Mutating a minibinder against an Actinomycetaceae phosphoglycerate mutase

Target, phosphoglycerate mutase (possibly a single domain): MPTLVLMRHGEAGFAARDRARPLTPRGREEAASQARAIARVVGGIDVAIVSEATRTRQTLVALRSAGLAVARVWEEASLYARGGEGLLETLRGLDRCGIEGAVRESADAEGGVKAEAVLVVGHEPTMSTLAGLLATREKDLPESRGRAPFRALRGSGAARADSFRYGFSTAMAVVGHVESWSSLAPGRMRIVDVLRP

Starting binder, 91 residues: MLTRENLLEILREILTFIDERRSNRYGREYDYRARFFRYFLENFRDETLERQMDDLLEYIQDFKSFFEEHGDPEAAERIERIQERLLRLFQ

Predicted complex (target, then binder):
Amino acid sequence: MPTLVLMRHGEAGFAARDRARPLTPRGREEAASQARAIARVVGGIDVAIVSEATRTRQTLVALRSAGLAVARVWEEASLYARGGEGLLETLRGLDRCGIEGAVRESADAEGGVKAEAVLVVGHEPTMSTLAGLLATREKDLPESRGRAPFRALRGSGAARADSFRYGFSTAMAVVGHVESWSSLAPGRMRIVDVLRP
Amino acid sequence: MLTRENLLEILREILTFIDERRSNRYGREYDYRARFFRYFLENFRDETLERQMDDLLEYIQDFKSFFEEHGDPEAAERIERIQERLLRLFQ
Repeated sequence: MPTLVLMRHGEAGFAARDRARPLTPRGREEAASQARAIARVVGGIDVAIVSEATRTRQTLVALRSAGLAVARVWEEASLYARGGEGLLETLRGLDRCGIEGAVRESADAEGGVKAEAVLVVGHEPTMSTLAGLLATREKDLPESRGRAPFRALRGSGAARADSFRYGFSTAMAVVGHVESWSSLAPGRMRIVDVLRP
Repeated sequence: MLTRENLLEILREILTFIDERRSNRYGREYDYRARFFRYFLENFRDETLERQMDDLLEYIQDFKSFFEEHGDPEAAERIERIQERLLRLFQ
């Protein structure tokens, strides 16, 4: 069953340009700690999708250095510069095209490998927005949008099962099952885990 | 060097620019983004600021992308200049 892992990059430091901001030592540790948790759910990653930003690429490096198997890497240009506008169509194409645009990251990776487990390492608010859009609709929850709508500015208070909708912390990941990549649409992903570093 | 005063100046500049560029065409998307900066201005704290700056910087970049996506490169350039000023304060 196709499995999508949506992950925010690890904590980033500062640089002269936003695109170049690197992970902090803590950010590398956060990312590395998620490798085992992700592997327990999916085994390994067939395709990892990152943005042009240094911090997403370094997050993937930290995951791989900590033992997460990744067969191919794809750089999705729209994920940094255009709010991820092309990401959904890229994901929907995985059934048809395989991983033709992905950069090979493993010597044992085979051409035409079916993409069963896909990891996206991206940014806020794109990751929480996409996870919320794709997640299977749940019953109405208490209205809380006006009180503390952004996780980044809330304390570590009341975490709910669907708290991913209010923002990802750095290195946080959401795991969902989809019926097929080509059928990926709003409400069509069943959330199976939320992984916090 | 980043200070509370420098940060407040930048946040107010963003909010003033937002008010100037308000458009009904993308109202919900616009209002959602503008609401983050108002919320940040009202709720950030000195003792947690460095931890929260990653989120602020990500929302600034998202707002730039919003203008690029909707064909307003002049607005995107103004946001980029503000972003660069903020980043210089961390140097």

The site centered on a polar, largely basic pocket formed by target R8, H9, R21, R55 and H123. Binder helix 3 lay across it, presenting the acidic residues D54, D55 and E58. Aromatic side chains from binder helix 2 covered a hydrophobic patch at target F150 and L153, while helices 3 and 4 met the target loop bearing F14. All structures and outcomes here were computed, with no affinity measurements behind them. Each step added mutations to the best design so far, called the parent, and was compared with it.

Step 1. Mutating D to R at position 54 and F to R at position 90 was predicted to be highly detrimental to binding. In the parent, D54 on helix 3 formed a salt bridge with target R21 and a hydrogen bond to the target A12 backbone, and F90 on helix 4 rested against target F14. The variant could not be placed reliably. Charge repulsion and loss of aromatic packing were both plausible causes, and the parent was kept.

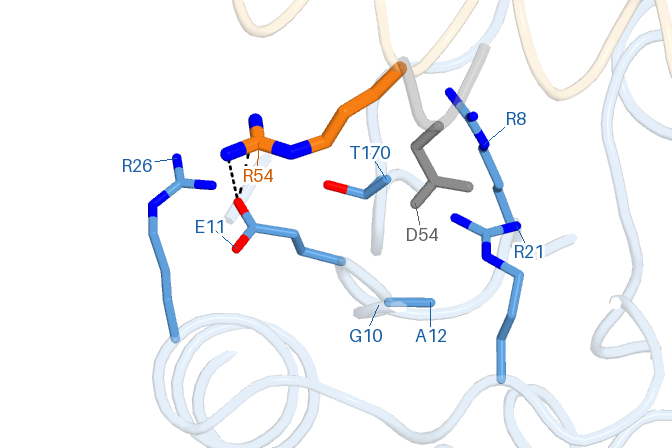
Binder D to R at position 54 near target R8, A12 and R21, with the old side chain gray, the new one orange and target residues blue. The close-ups each come from a single predicted structure, whose polar contacts are dashed; some don't hold up in repeat predictions, and the text doesn't count them.

Step 2. The expected effect on affinity of D to E at position 54 and L to T at position 87 was strongly negative. No credible binding mode emerged, and both were discarded. Glutamate kept the charge, but its extra length may have spoiled the fit beside target R21. Threonine offered less nonpolar surface than L87, which had packed from helix 4 against target R17 and D18.

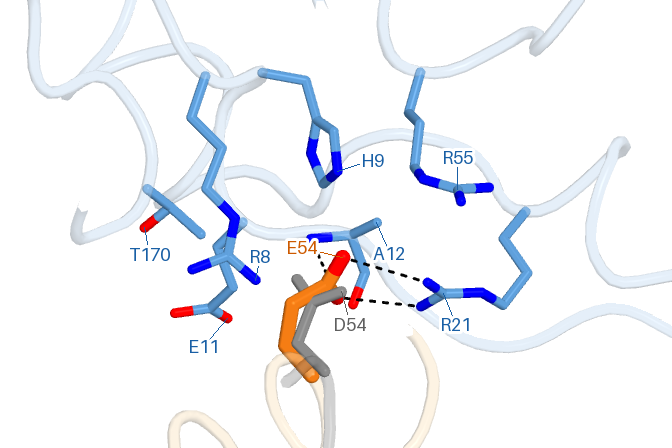
Binder D to E at position 54, with target R8, A12 and R21.

Step 3. With L to V at position 57 and Y to R at position 59, modelled target engagement fell far below that of the parent. On helix 3, L57 had contacted target F14 and R21, and Y59 had covered target P125 and F150. The rejected variant had no dependable pose, perhaps because a shorter side chain and a charged one served these surfaces poorly.

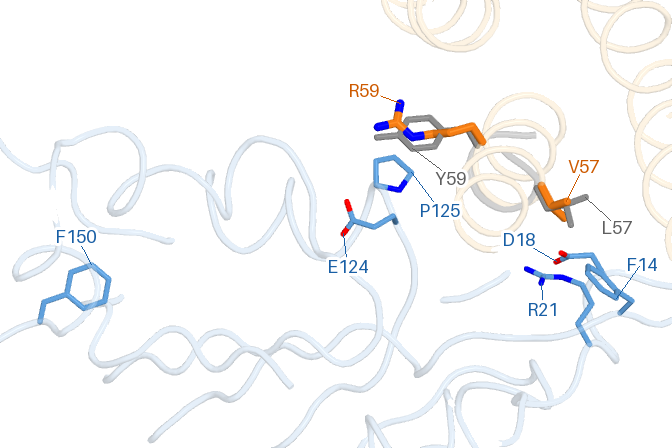
Binder L to V at position 57 and Y to R at position 59, with target F14, R21, P125 and F150.

Step 4. The form with F to A at position 40 and Y to P at position 59 was predicted to grip the target much less tightly. It lacked the rings that had met target L153, P125 and F150, and its placement was uncertain. Proline, which cannot donate a backbone hydrogen bond, may also have distorted helix 3. The parent stood.

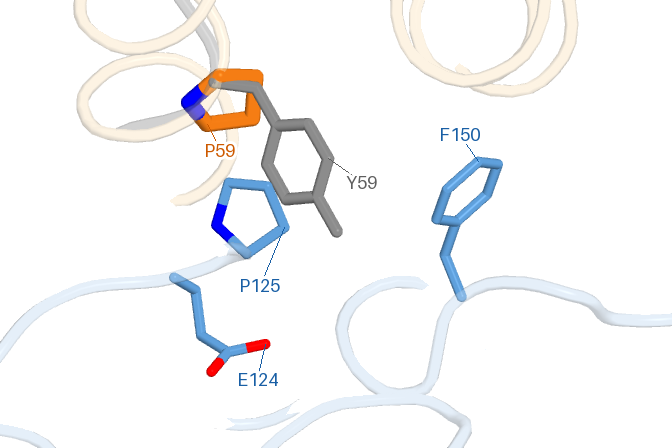
Binder Y to P at position 59, overlaid on the parent's pose beside target E124, P125 and F150.

Step 5. Mutating Q to F at position 52 and E to S at position 58 was computed to be very harmful to binding. Binder E58 had formed salt bridges with target R8 and R55 and hydrogen bonds with H9, H123 and the E124 backbone; serine merely packed against E124. Binder F52 replaced a marginal contact with none that persisted. The binder shifted and helix 2 lost packing on target F150, suggesting that the acid had been an anchor. Neither mutation was kept.

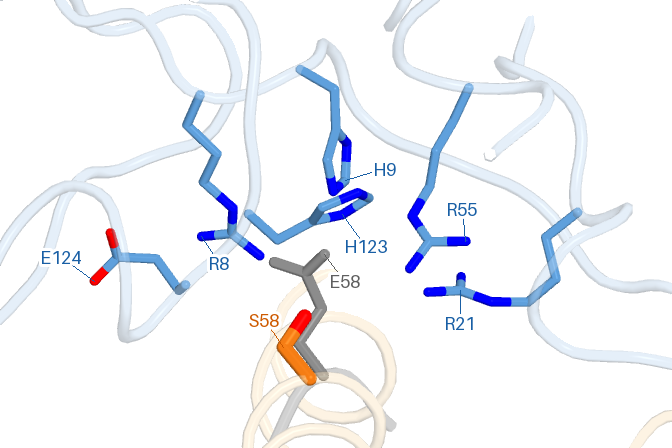
Binder E to S at position 58 among target R8, H9, R55, H123 and E124.

Step 6. The predicted effect on affinity of R to D at position 51 and E to D at position 58 was beneficial. The shorter D58 gave up target H123 but kept both salt bridges and the hydrogen bonds to H9 and the E124 backbone. Binder D54 gained contacts with target R8 and T170, and binder D55 a salt bridge with target R151. Aspartate may have let helix 3 seat better, although D51, without a steady contact, could have helped by making the helix more negative. This variant became the parent.

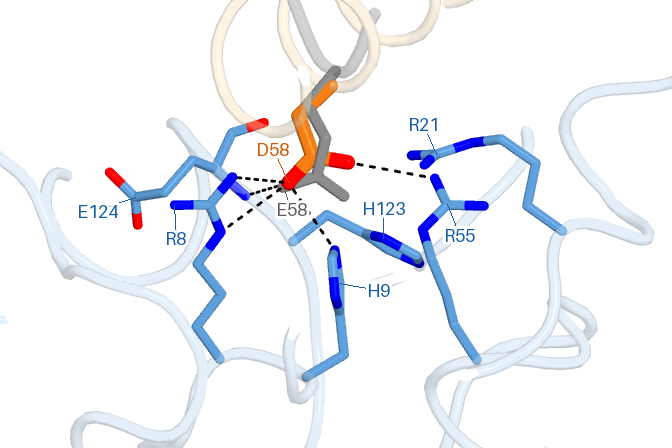
Binder E to D at position 58 among target R8, H9, R55, H123 and E124.

Step 7. With R to Q at position 12 and E to Q at position 68, modelled engagement improved. Position 12 on helix 1 had no lasting target contact, and position 68 on helix 3 only grazed target A81, both before and after, so their own contacts did not explain the gain. Elsewhere, binder R45 gained packing on target S156 and binder D54 on target E11 and A12, while binder Q83 left target D18. Both mutations were carried forward.

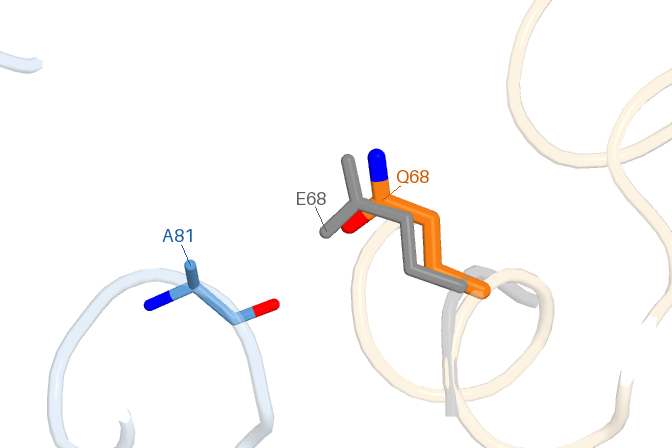
Binder E to Q at position 68 beside target A81.

Step 8. The form with F to Y at position 37 and L to F at position 87 was expected to hold the target far more loosely. Position 37 on helix 2 stayed out of steady contact. F87 spread beyond target R17 and D18 to A15, A16 and R21, but helix 2 lost contacts with target F150, R151 and L153. Added bulk at one edge may have unsettled the other. The variant was dropped.

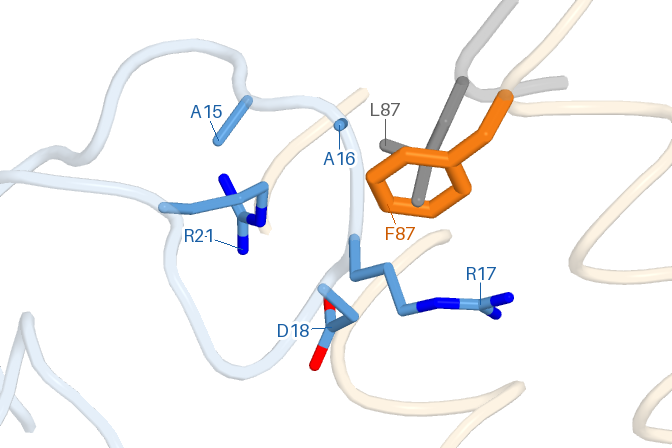
Binder L to F at position 87, with target A15, A16, R17, D18 and R21.

Step 9. Mutating F to L at position 40 and L to F at position 87 was predicted to impair binding severely. F87 again touched more of the target, while L40 on helix 2 lost target L153, and binder Y39 lost its hydrogen bond to the target R151 backbone. The repeated decline cast suspicion on F87, though it was never tested alone. The parent was retained.

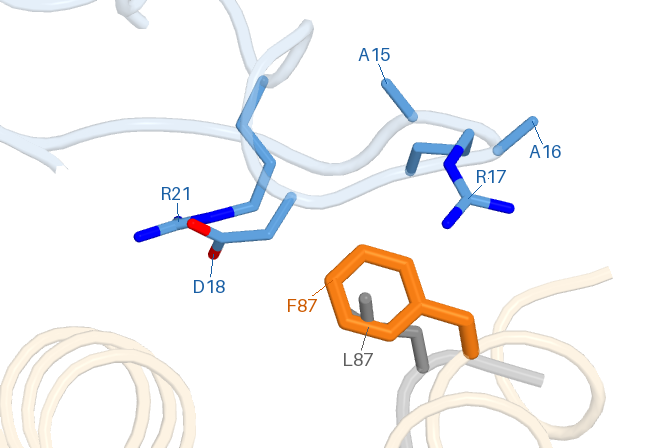
Binder L to F at position 87 beside target A16, R17, D18 and R21.

Step 10. The computed effect on affinity of F to L at position 40 and E to Q at position 50 was detrimental. On helix 3, E50 had only brushed target F14, whereas Q50 contacted target E11 and hydrogen-bonded to the A12 backbone. However, L40 again missed target L153, and binder Y32 and R35 left target F150. The helix 2 losses apparently outweighed the new contacts, and neither mutation was adopted.

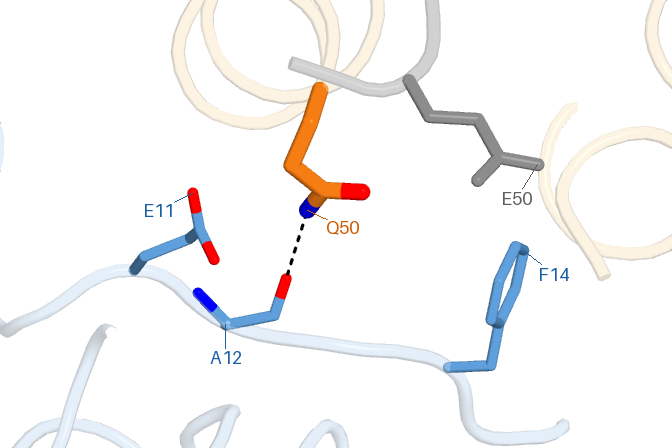
Binder E to Q at position 50, with target E11, A12 and F14.

Step 11. With F to V at position 17 and S to N at position 65, predicted engagement was comparable to that of the parent. Position 17 on helix 1 made no stable target contact in either form. On helix 3, N65 preserved serine's hydrogen bonds to the backbone of target Y80 and A81, suggesting that either small polar residue could serve. Binder Y59 lost its packing on target F150. The parent remained unchanged.

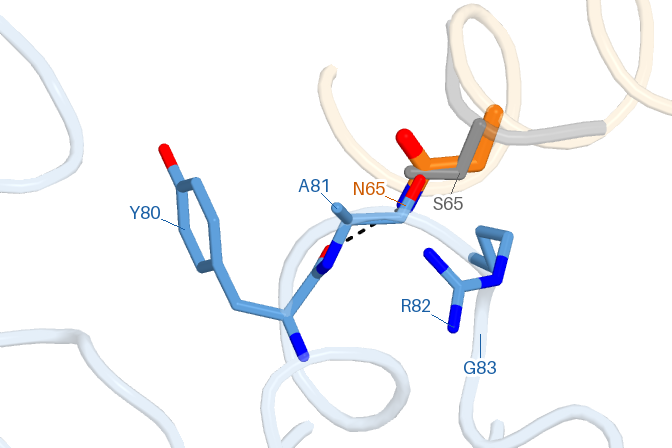
Binder S to N at position 65, with target Y80, A81 and R82.

Step 12. The form with E to T at position 50 and D to E at position 58 was predicted to grip less tightly. T50 made no persistent contact. E58 recovered target H123 and kept its salt bridges, but hydrogen bonds from binder Y39 to target R151 and from the binder D54 backbone to target R8 disappeared. Together with step 6, this pointed to a preference for the shorter acid, although both comparisons included a second mutation. The parent was kept.

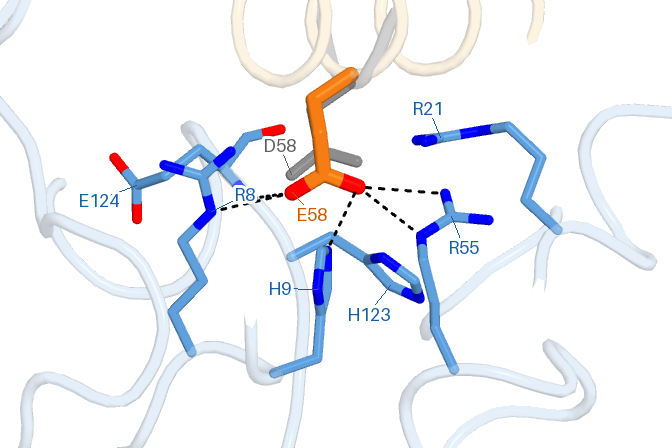
Binder D to E at position 58 among target R8, H9, R55 and H123.

Step 13. Mutating M to W at position 53 and D to Q at position 62 was expected to be highly detrimental to binding. These helix 3 residues had packed against target F14 and P125, respectively. No reliable complex was obtained, and the variant was set aside. Tryptophan may have crowded the target loop, or glutamine may have fitted poorly; the effects could not be separated.

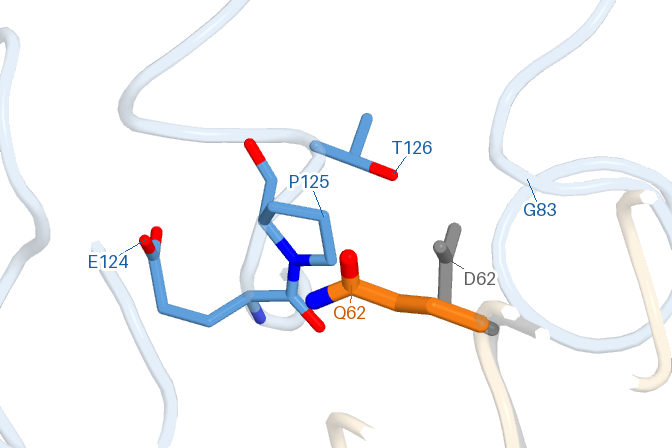
Binder D to Q at position 62, overlaid on the parent's pose near target E124, P125 and T126.

Step 14. The modelled effect on affinity of Y to R at position 32 and L to M at position 57 was unfavorable. Y32 on helix 2 had lain against target P125 and F150, whereas arginine found no steady partner. M57 kept target R21 but lost F14, and binder R35 and F36 also left target F150. Poorer packing on both hydrophobic patches was a likely explanation. Both mutations were discarded.

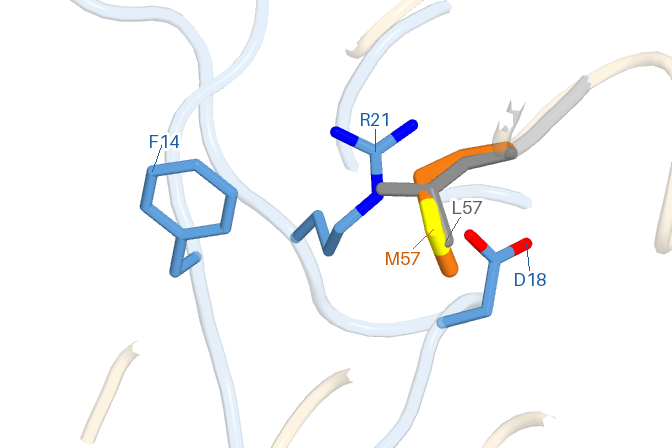
Binder L to M at position 57, with target F14, D18 and R21.

Step 15. With Y to F at position 59 and D to V at position 62, predicted engagement was greatly reduced. Both parent residues had contacted target P125, and Y59 also F150. The variant had no trustworthy pose and was rejected. Those packing contacts did not explain a need for the hydroxyl or the acid, though valine's low helix propensity may have contributed.

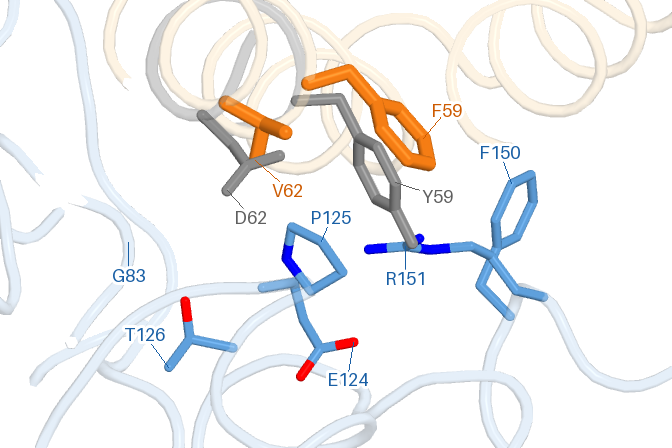
Binder Y to F at position 59 and D to V at position 62, with target E124, P125 and F150.

Step 16. The form with F to Q at position 36 and Y to E at position 39 was computed to bind far more weakly. Both helix 2 rings had covered target F150, and Y39 had also engaged target L153 and the R151 backbone. Polar replacements probably suited this hydrophobic patch poorly. The variant could not be positioned with confidence, and the parent stood.

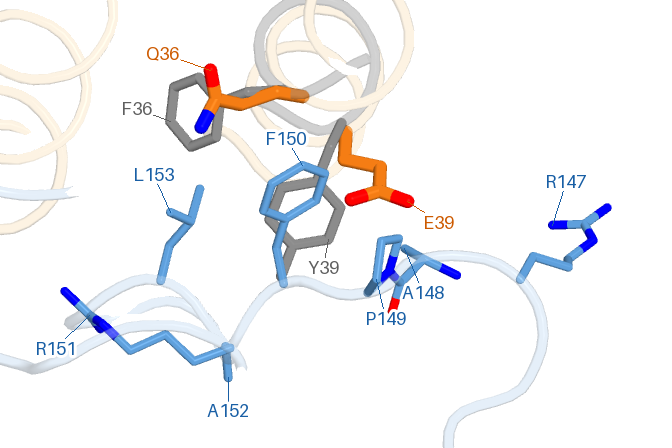
Binder F to Q at position 36 and Y to E at position 39, overlaid on the parent's pose near target F150, R151 and L153.

Step 17. Mutating D to V at position 54 and E to A at position 69 was predicted to be very damaging to binding. A69 removed a negative charge near target E85 and packed against R82. V54, however, lost aspartate's salt bridge and hydrogen bonds and only skimmed target A12 and R21. The binder moved, and its Y32, R35 and F36 left target F150. Loss of D54 seemed the likelier cause, consistent with steps 1 and 2. Neither mutation was kept.

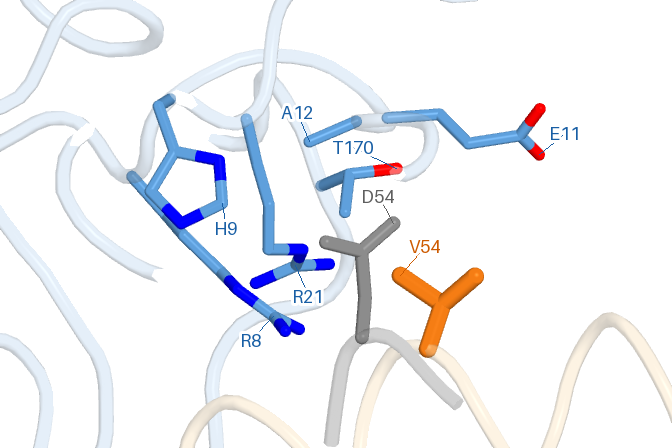
Binder D to V at position 54, with target R8, E11, A12, R21 and T170.

The best design by predicted binding came from step 7. It carried R to Q at position 12, R to D at position 51, E to D at position 58 and E to Q at position 68.

Final binder: MLTRENLLEILQEILTFIDERRSNRYGREYDYRARFFRYFLENFRDETLEDQMDDLLDYIQDFKSFFQEHGDPEAAERIERIQERLLRLFQ

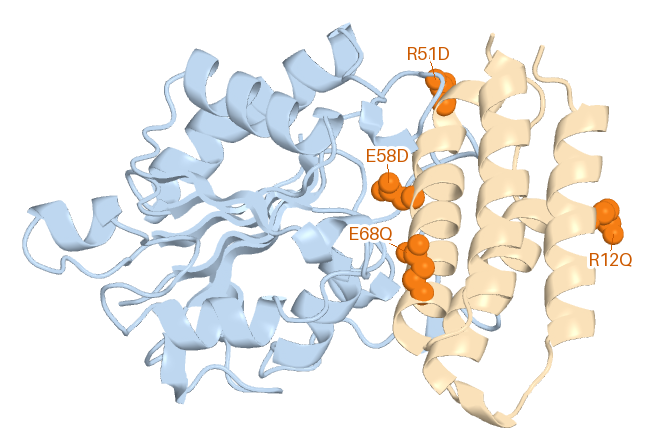
The final complex, with the target pale blue, the binder pale orange and side chains that differ from the start as orange spheres.

Overall, the predictions favored short acidic side chains facing the target's basic pocket: binder D54 against target R21, binder D55 against target R8 and R151, and binder D58 against target R8 and R55. Around these, they favored aromatic residues at binder positions 32, 36, 39, 40 and 59 to cover target P125, F150 and L153, and the nonpolar binder residues M53, L57 and F90 around target F14. Designs retaining binder D62 and L87 fared better, while position 65 accepted serine or asparagine.

Because mutations came in pairs, these preferences remained inferences. The predictions disfavored replacing binder D54, removing or lengthening the acid at position 58, exchanging the interface aromatics for small or polar residues, and enlarging position 87. Extra local contacts did not pay off when helix 2 lost its packing on target F150 or L153.